# Interface mutations in a nanobody designed against a Klebsiella YncE family protein

The nanobody (VHH) covered a surface of the Klebsiella pneumoniae YncE family protein formed mainly by beta strands, where aromatic and aliphatic side chains lay among charged residues and adjoining loops.

Target sequence: YHLRFSPDMKWLVTAANRLNHVDFYRWDGKDLTLAKRVSTGKTPSHLWIDSQSRTVYSTMQDSDELVAVDMATQQIKWRIKTGPMPA

Starting nanobody: QVQLVESGGGLVQAGGSLRLSCAASGIISSIVAMGWYRQAPGKERELVAGIILDISYTYYADSVKGRFTISRDNAKNTVYLQMNSLKPEDTAVYYCAAQRESNVEYPYWGQGTQVTVSS

Predicted starting complex, target first:
Amino acid sequence: YHLRFSPDMKWLVTAANRLNHVDFYRWDGKDLTLAKRVSTGKTPSHLWIDSQSRTVYSTMQDSDELVAVDMATQQIKWRIKTGPMPA
Amino acid sequence: QVQLVESGGGLVQAGGSLRLSCAASGIISSIVAMGWYRQAPGKERELVAGIILDISYTYYADSVKGRFTISRDNAKNTVYLQMNSLKPEDTAVYYCAAQRESNVEYPYWGQGTQVTVSS
């Protein structure tokens, strides 16, 4: 598992690499509650969260892409190919 | 509308170094990634290096790892490609590319700058 708290400490985000989703857990200062599972690409591996707690980034190791997820809507904003362009 | 202008290409001997620059202008606030691609005669355009601007995450083609470094200035308007230990196989037109916040697969491209590595 890869996981990271948002800088504002409202969310714990996890990369479920074998299940191909990124999960959002709400943090209330005491307990974590699963709020959303976001289907991503193959093998989410690493996570970053911007300093304003607005966007989660994750690398998809087996589909050669990076995916950006909106923190507020918990939906994919965009993706970028990080591997070779198609032949 | 985004405009990209490459500079820094030229002729260099094998083993030498070059630094490419790409300046972005226009509506740049929505740019989320920038990168470098190259195309040699008779070959398809291929990824060289890219950077995700908000997190400074860099990625490279296997053929250039350890030799090339992508970086950006603090203003997010310019990216650089430091190319060290150049080989004749690196000879190509190098293109800067930018990706906007979108699911569109066609990023913005510069006009290209020629890099020629002589043996």
């Amino acid at each position: 598992y890869h996981l990271r708290f948002s800088p504002d400490m409202k969310w714990l985000v996890t990369a479920a690499n074998r299940l191909n989703h990124v999960d959002f857990y709400r943090w209330d200062g005491k307990d974590l509650t699963l709020a959303k599972r976001v289907s991503t690409g193959k093998t989410p591996s690493h996570l970053w969260i911007d300093s304003q707690s607005r966007t989660v980034y994750s690398t998809m190791q087996d589909s050669d892409e990076l995916v950006a997820v909106d923190m507020a809507t918990q939906q994919i904003k965009w993706r970028i190919k990080t591997g070779p362009m198609p032949a | 509308q985004v405009q990209l202008v490459e500079s820094g290409g030229g002729l260099v001997q094998a083993g030498g170094s070059l630094r490419l620059s790409c300046a972005a202008s226009g509506i740049i606030s929505s740019i989320v990634a920038m990168g470098w691609y190259r195309q040699a005669p008779g070959k398809e355009r291929e990824l060289v290096a890219g950077i995700i601007l908000d997190i400074s995450y860099t990625y490279y083609a296997d053929s250039v790892k350890g030799r090339f470094t992508i970086s950006r200035d603090n203003a997010k308007n310019t990216v650089y490609l430091q190319m060290n230990s150049l080989k004749p196989e690196d000879t190509a037109v190098y293109y800067c590319a930018a990706q906007r916040e979108s699911n569109v697969e066609y990023p913005y491209w510069g006009q290209g700058t020629q890099v020629t590595v002589s043996s």

All structures and outcomes described here were computed from models of the interface, and none was measured. Numbering is sequential along each chain and follows no antibody scheme.

In the starting model, binder CDR2 residues I52, D54, I55 and Y57 covered target W48, Y57, T59 and L66, while binder Y59 reached target T82. Binder V32 in CDR1 met target W78, and Q99 and E101 in CDR3 engaged target K77, W78 and I80. Framework residues E44 and L47 touched target A87 and G83, respectively. Each step mutated the current lead, meaning the best design up to that point.

## Step 1: I28->T

I28->T in CDR1 gave a predicted gain and became the current lead. Neither isoleucine nor the smaller, more polar threonine made a steady contact with the target, so the contacts did not explain the improvement.

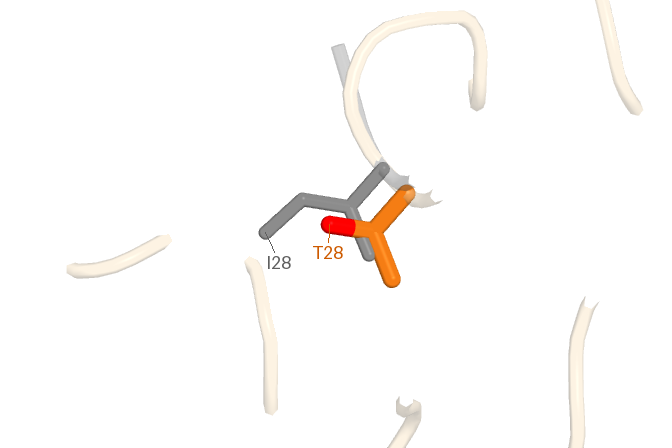
I28->T, with no target residue near enough to draw; close-ups show the old side chain in gray, the new one in orange and any target residues in blue. Throughout, dashed lines are the polar contacts of just the one model drawn; the text goes by what most predictions agree on, which may be fewer bonds.

## Step 2: Y59->S

Y59->S in CDR2 caused a large predicted loss. Tyrosine had rested against target loop residue T82, and the serine variant could not be placed confidently. Serine retains a hydroxyl but lacks the ring, suggesting that the aromatic surface or its reach mattered.

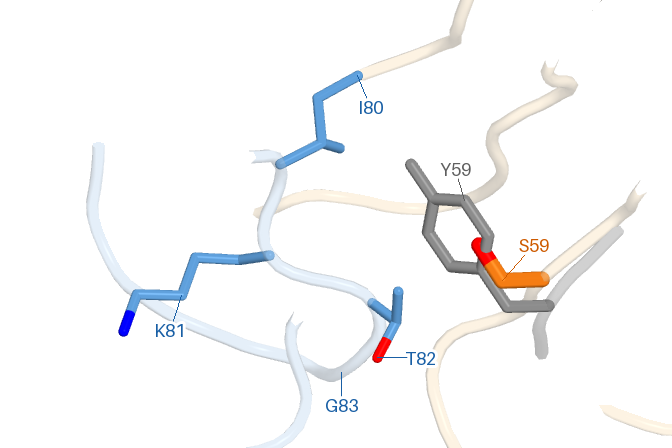
Y59->S beside target I80, K81, T82 and G83.

## Step 3: E101->L

In CDR3, E101->L led to a large predicted loss. Glutamate had formed a salt bridge with target K77 and lain against target W78, whereas leucine yielded no reliable binding arrangement. Its nonpolar surface probably could not compensate for the missing charge pair.

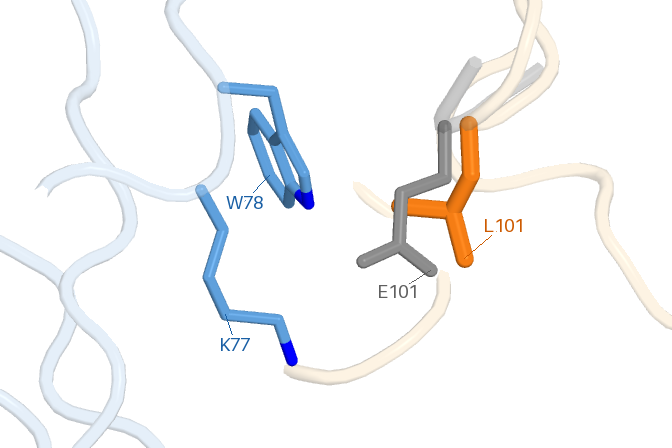
E101->L laid onto the earlier design's pose, with target K77 and W78.

## Step 4: I55->F

The CDR2 mutation I55->F produced a large predicted loss. Phenylalanine touched target W48 and Y57, as isoleucine had, but the nanobody shifted on the target. The larger, flat ring may have fitted between these aromatic neighbours only by displacing the rest of the interface.

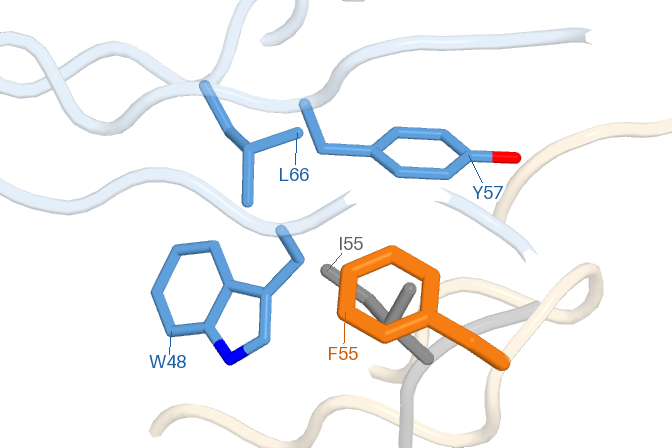
I55->F among target W48, Y57 and L66.

## Step 5: Y59->P

With Y59->P, the predicted loss was large. Proline did not maintain tyrosine's contact with target T82, and binder L47 also lost its contact with target G83. Besides removing the aromatic ring, proline restricts the backbone, which may have spread the disturbance to the framework.

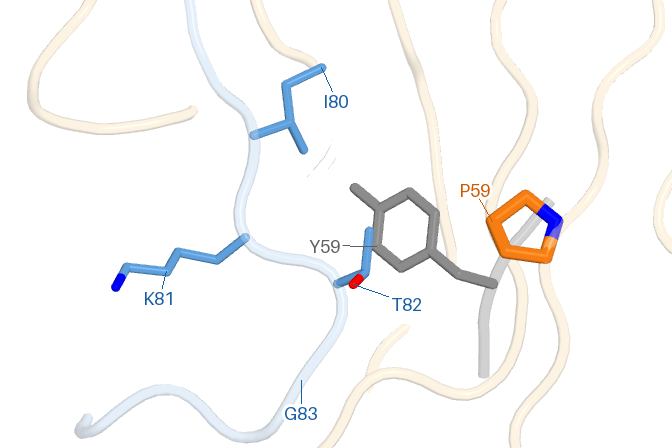
Y59->P near target I80, K81, T82 and G83.

## Step 6: E101->W

E101->W resulted in a large predicted loss. In place of glutamate's pairing with target K77 and contact with target W78, the model gave no dependable pose. Aliphatic and aromatic replacements had fared alike, consistent with a role for the negative charge in this lead.

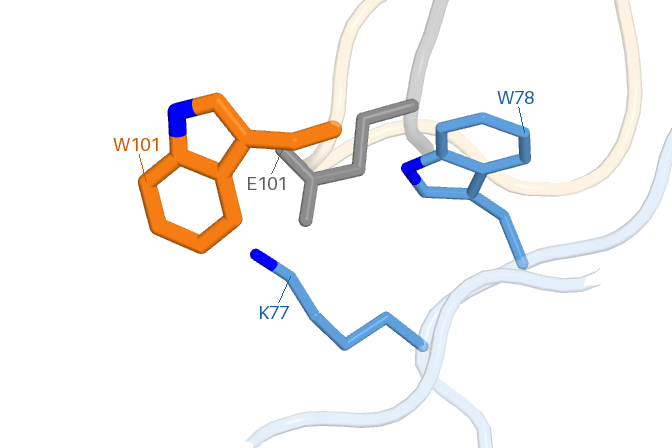
E101->W next to target K77 and W78.

## Step 7: Y59->G

Y59->G brought a large predicted loss. The side chain that had met target T82 was removed entirely, and the nanobody's placement became uncertain. Glycine adds backbone flexibility, but the missing ring offered a simpler explanation, shared with serine and proline.

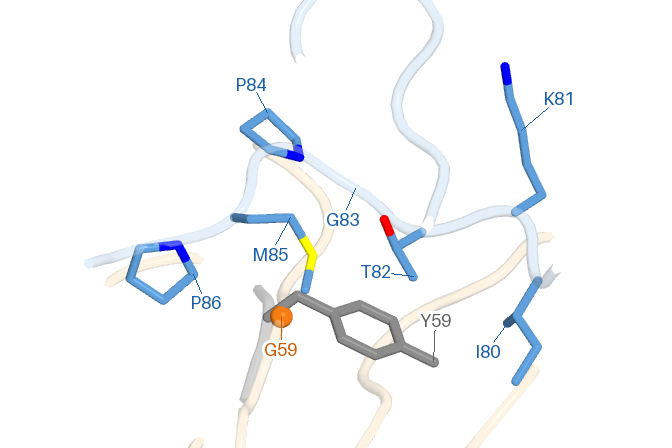
Y59->G with the target segment from I80 to P86.

## Step 8: Y59->K

For Y59->K, the outcome was a large predicted loss. Lysine still reached target T82, but binder L47 parted from target G83 and binder Q99 from target I80. Binder D54 also came close to the similarly charged target D50. Touching T82 was apparently insufficient, and a flexible, charged chain may have supported the surrounding interface less well than a rigid ring.

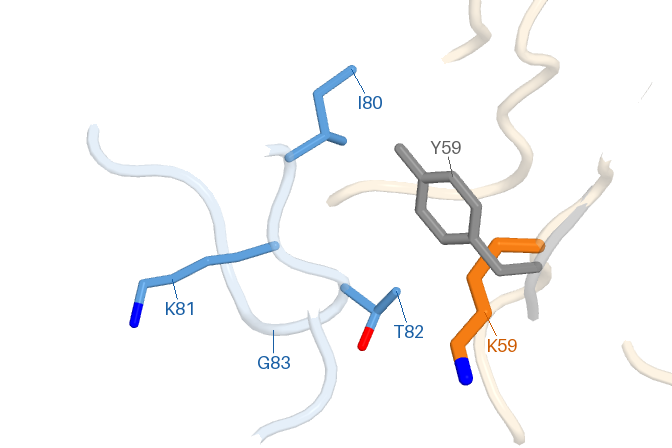
Y59->K alongside target I80, K81, T82 and G83.

## Step 9: V32->L

V32->L in CDR1 incurred a large predicted loss. Valine had sat against target W78, and the leucine variant had no well-defined docking position. Both residues are hydrophobic, but leucine is longer and branches farther from the backbone, so the site may have required valine's compact shape.

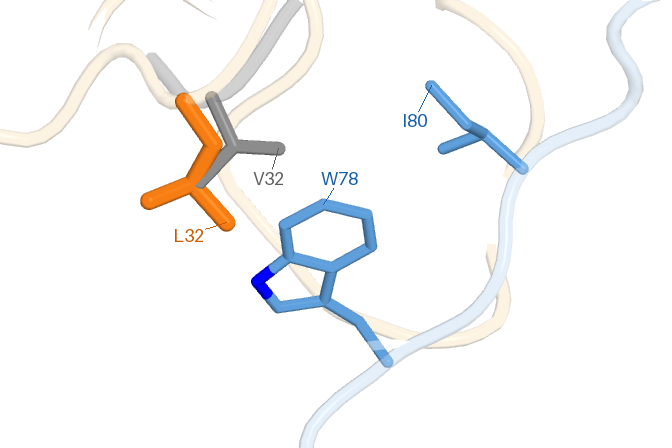
V32->L beside target W78 and I80.

## Step 10: R100->S

R100->S in CDR3 yielded a predicted gain, making I28->T/R100->S the current lead. Neither arginine nor serine touched the target steadily, so any benefit was presumably indirect, perhaps through the conformation of the loop.

The new lead lacked the salt bridge from binder E101 to target K77 and the contact from binder L47 to target G83, and binder D54 lay near target D50. Unlike the starting design, it also had binder I52 and V104 against target W78 and I80.

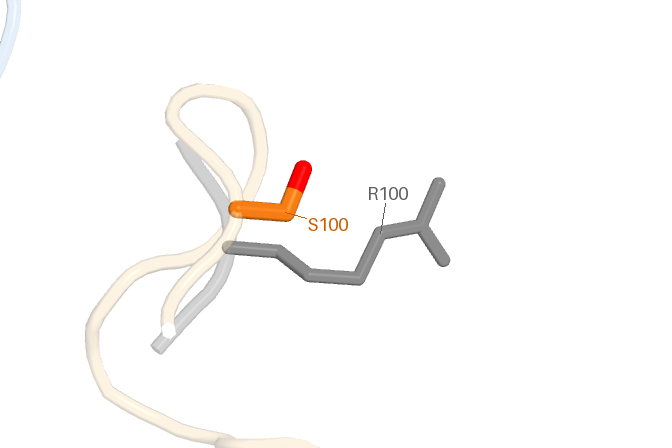
R100->S, with no target residue close enough to be shown.

## Step 11: I55->D

I55->D led to a large predicted loss against the new lead. Isoleucine had nestled against target W48 and Y57, while the aspartate variant could not be positioned reliably. A short, charged side chain likely offered these rings too little nonpolar surface and was costly to remove from water.

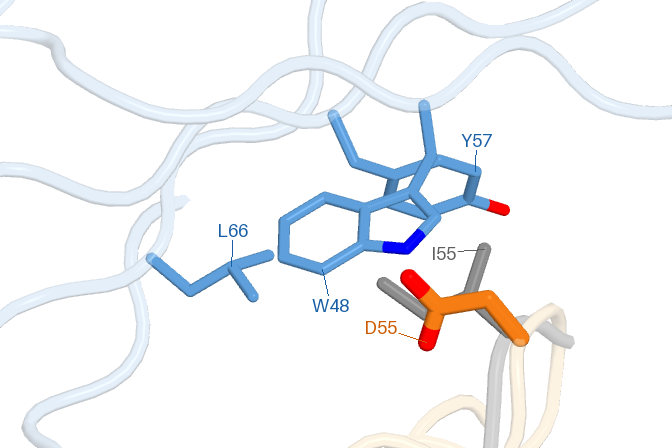
I55->D superimposed on the earlier design's pose, with target W48, Y57 and L66.

## Step 12: V104->R

The CDR3 mutation V104->R gave a large predicted loss. Valine had leaned on target W78 and I80, but arginine made no lasting contact with the target. Its long, charged side chain seemed poorly suited to a hydrophobic patch that a small branched residue could cover.

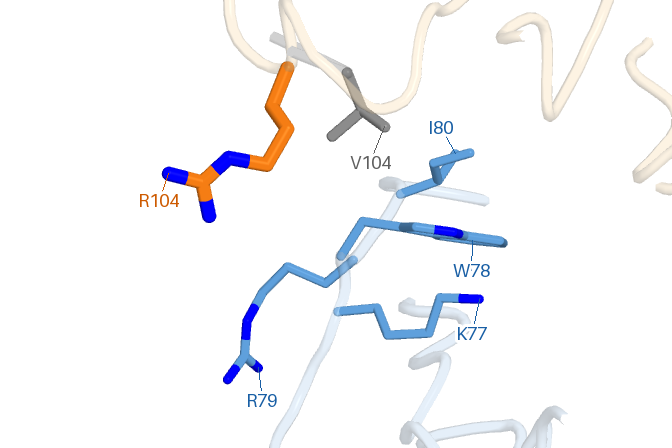
V104->R with target K77, W78, R79 and I80.

## Step 13: I55->R

After I55->R, the predicted loss was large. Isoleucine's fit against target W48 and Y57 gave way to an uncertain pose. Arginine can stack on aromatic rings, yet it fared poorly, as phenylalanine and aspartate had. Together, these variants suggested a need for both nonpolar character and a size close to isoleucine's.

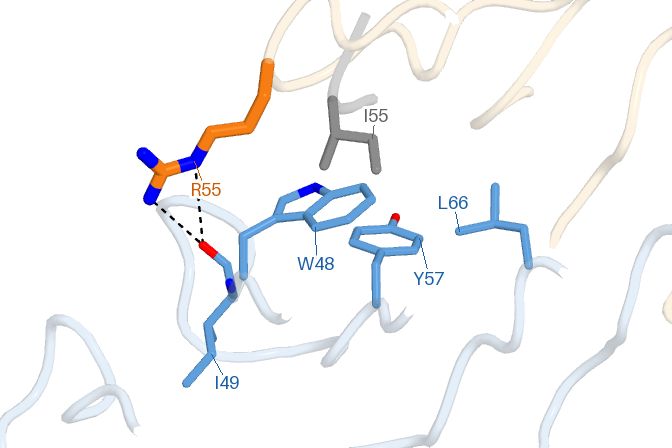
I55->R among target W48, I49, Y57 and L66.

## Step 14: D54->E

D54->E in CDR2 left the prediction essentially unchanged, and the current lead was retained. Aspartate had touched target Y57 and formed a hydrogen bond with it, while lying near the negative charge of target D50. Glutamate lost the hydrogen bond but stayed against Y57 and also touched D50, so the like charges remained close. The added contact may have offset the missing bond.

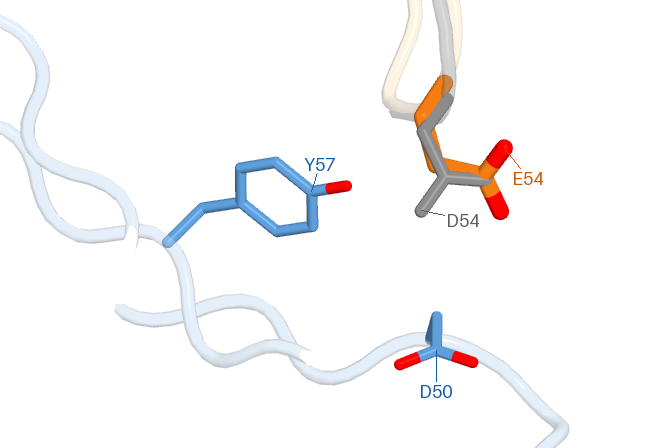
D54->E near target D50 and Y57.

## Step 15: I52->Y

I52->Y in CDR2 produced a large predicted loss. Isoleucine had fitted against target L66, W78 and I80, and no trustworthy pose emerged with tyrosine. The longer ring and its hydroxyl were probably difficult to accommodate in this hydrophobic cluster.

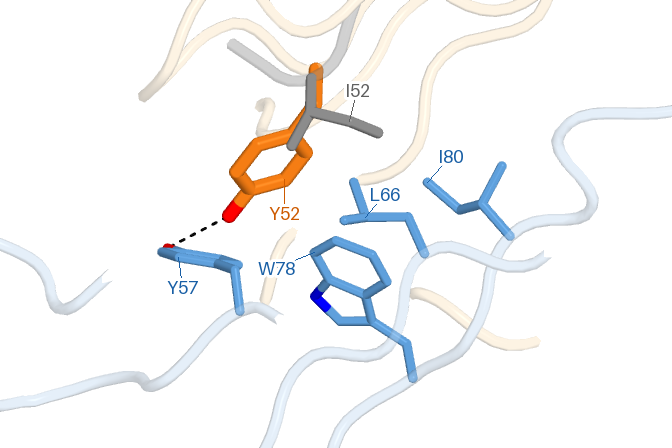
I52->Y with target Y57, L66, W78 and I80.

## Step 16: I52->T

I52->T also caused a large predicted loss. Where isoleucine had bridged target L66, W78 and I80, threonine left the complex poorly defined. Threonine keeps the branching near the backbone but is smaller and more polar. Taken with tyrosine, it pointed to a site suited to a medium-sized aliphatic residue.

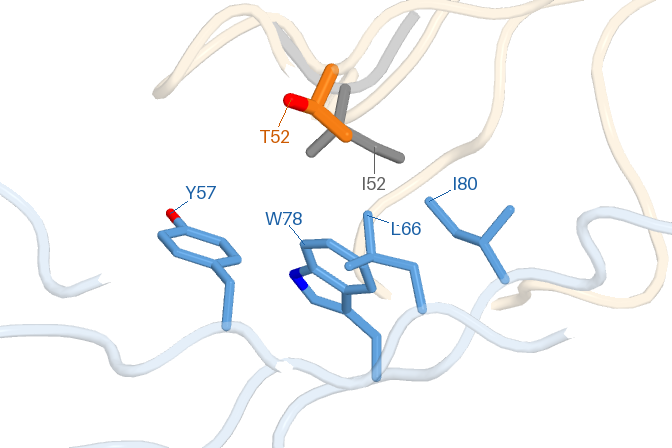
I52->T beside target Y57, L66, W78 and I80.

## Step 17: D54->I

D54->I resulted in a predicted loss, though not a large one. Isoleucine stayed against target Y57 and removed the like-charge pairing with target D50, but the hydrogen bond to Y57 disappeared and binder I52 lost touch with target W78. Because glutamate had given up the same bond without penalty, the loss more plausibly reflected reduced polarity or the disturbed packing nearby.

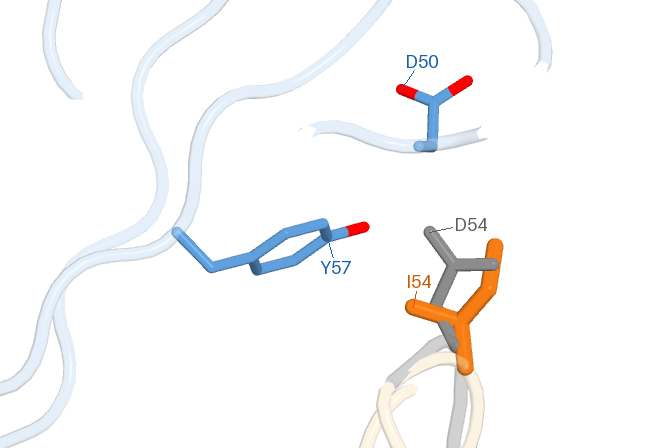
D54->I next to target D50 and Y57.

## Step 18: Y57->P

Y57->P in the binder's CDR2 brought a large predicted loss. This tyrosine had spanned target W48, T59 and L66, and the proline variant could not be docked with confidence. Proline may have both removed a broad contact surface and distorted the backbone, effects that this step did not separate.

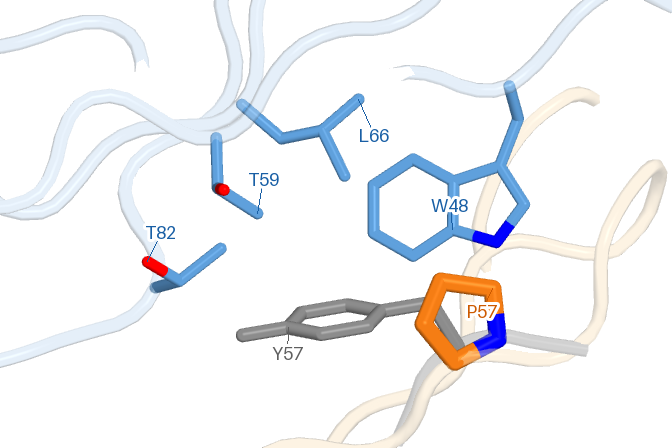
Binder Y57->P laid onto the earlier design's pose, with target W48, T59 and L66.

## Step 19: Y59->G

Y59->G, now made in the lead carrying S100, again gave a large predicted loss. Without the tyrosine that met target T82, the nanobody had no convincing placement. The dependence on this side chain appeared to have persisted through the change in CDR3.

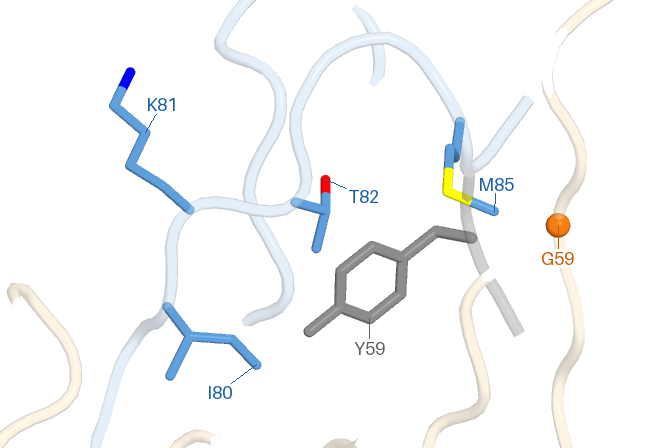
Y59->G near target I80, K81, T82 and M85.

## Final design: I28->T/R100->S

The best design overall carried I28->T/R100->S. It showed a large predicted gain over the starting nanobody, and its interface was modelled with moderate confidence.

Final sequence: QVQLVESGGGLVQAGGSLRLSCAASGITSSIVAMGWYRQAPGKERELVAGIILDISYTYYADSVKGRFTISRDNAKNTVYLQMNSLKPEDTAVYYCAAQSESNVEYPYWGQGTQVTVSS

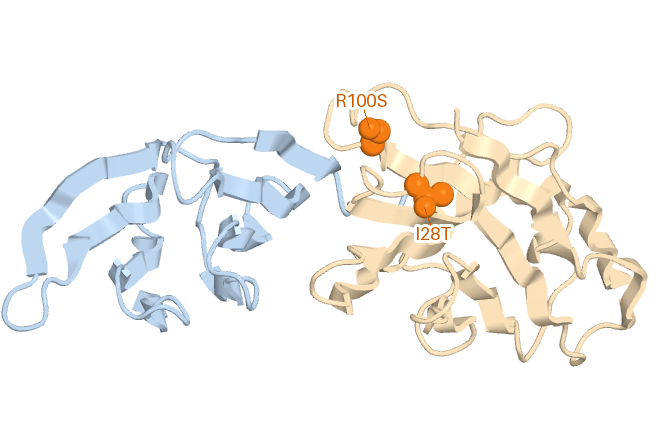
The whole final complex, with the target in pale blue, the binder in pale orange and the side chains changed by I28->T/R100->S as orange spheres.

## What the predictions favored against this target

The predictions favored closely fitted hydrophobic side chains over the target's strands, with CDR2 carrying much of the interface. Isoleucine suited binder position 52, against target L66, W78 and I80, and position 55, against target W48 and Y57. Tyrosine was favored at binder position 57, over target W48, T59 and L66, although only proline was compared with it. At binder position 59, beside target T82, tyrosine outperformed small, rigid and charged replacements alike.

Around target W78 and I80, the models favored compact valines at binder positions 32 and 104, each tested against a single alternative. Binder Q99 also met I80 but was never varied. At binder position 54, either acidic residue was preferred to isoleucine despite the nearby target D50. Binder E101 did not tolerate hydrophobic replacement while it paired with target K77, although that salt bridge was absent from the final model.

The changes to avoid, according to these predictions, were added bulk at binder positions 32, 52 and 55, polarity or charge at 52, 55 and 104, and removal of the tyrosines at 57 and 59. Both predicted gains came from leaving the contacting residues intact and placing smaller, uncharged polar residues at loop positions 28 and 100, which made no steady contact with the target.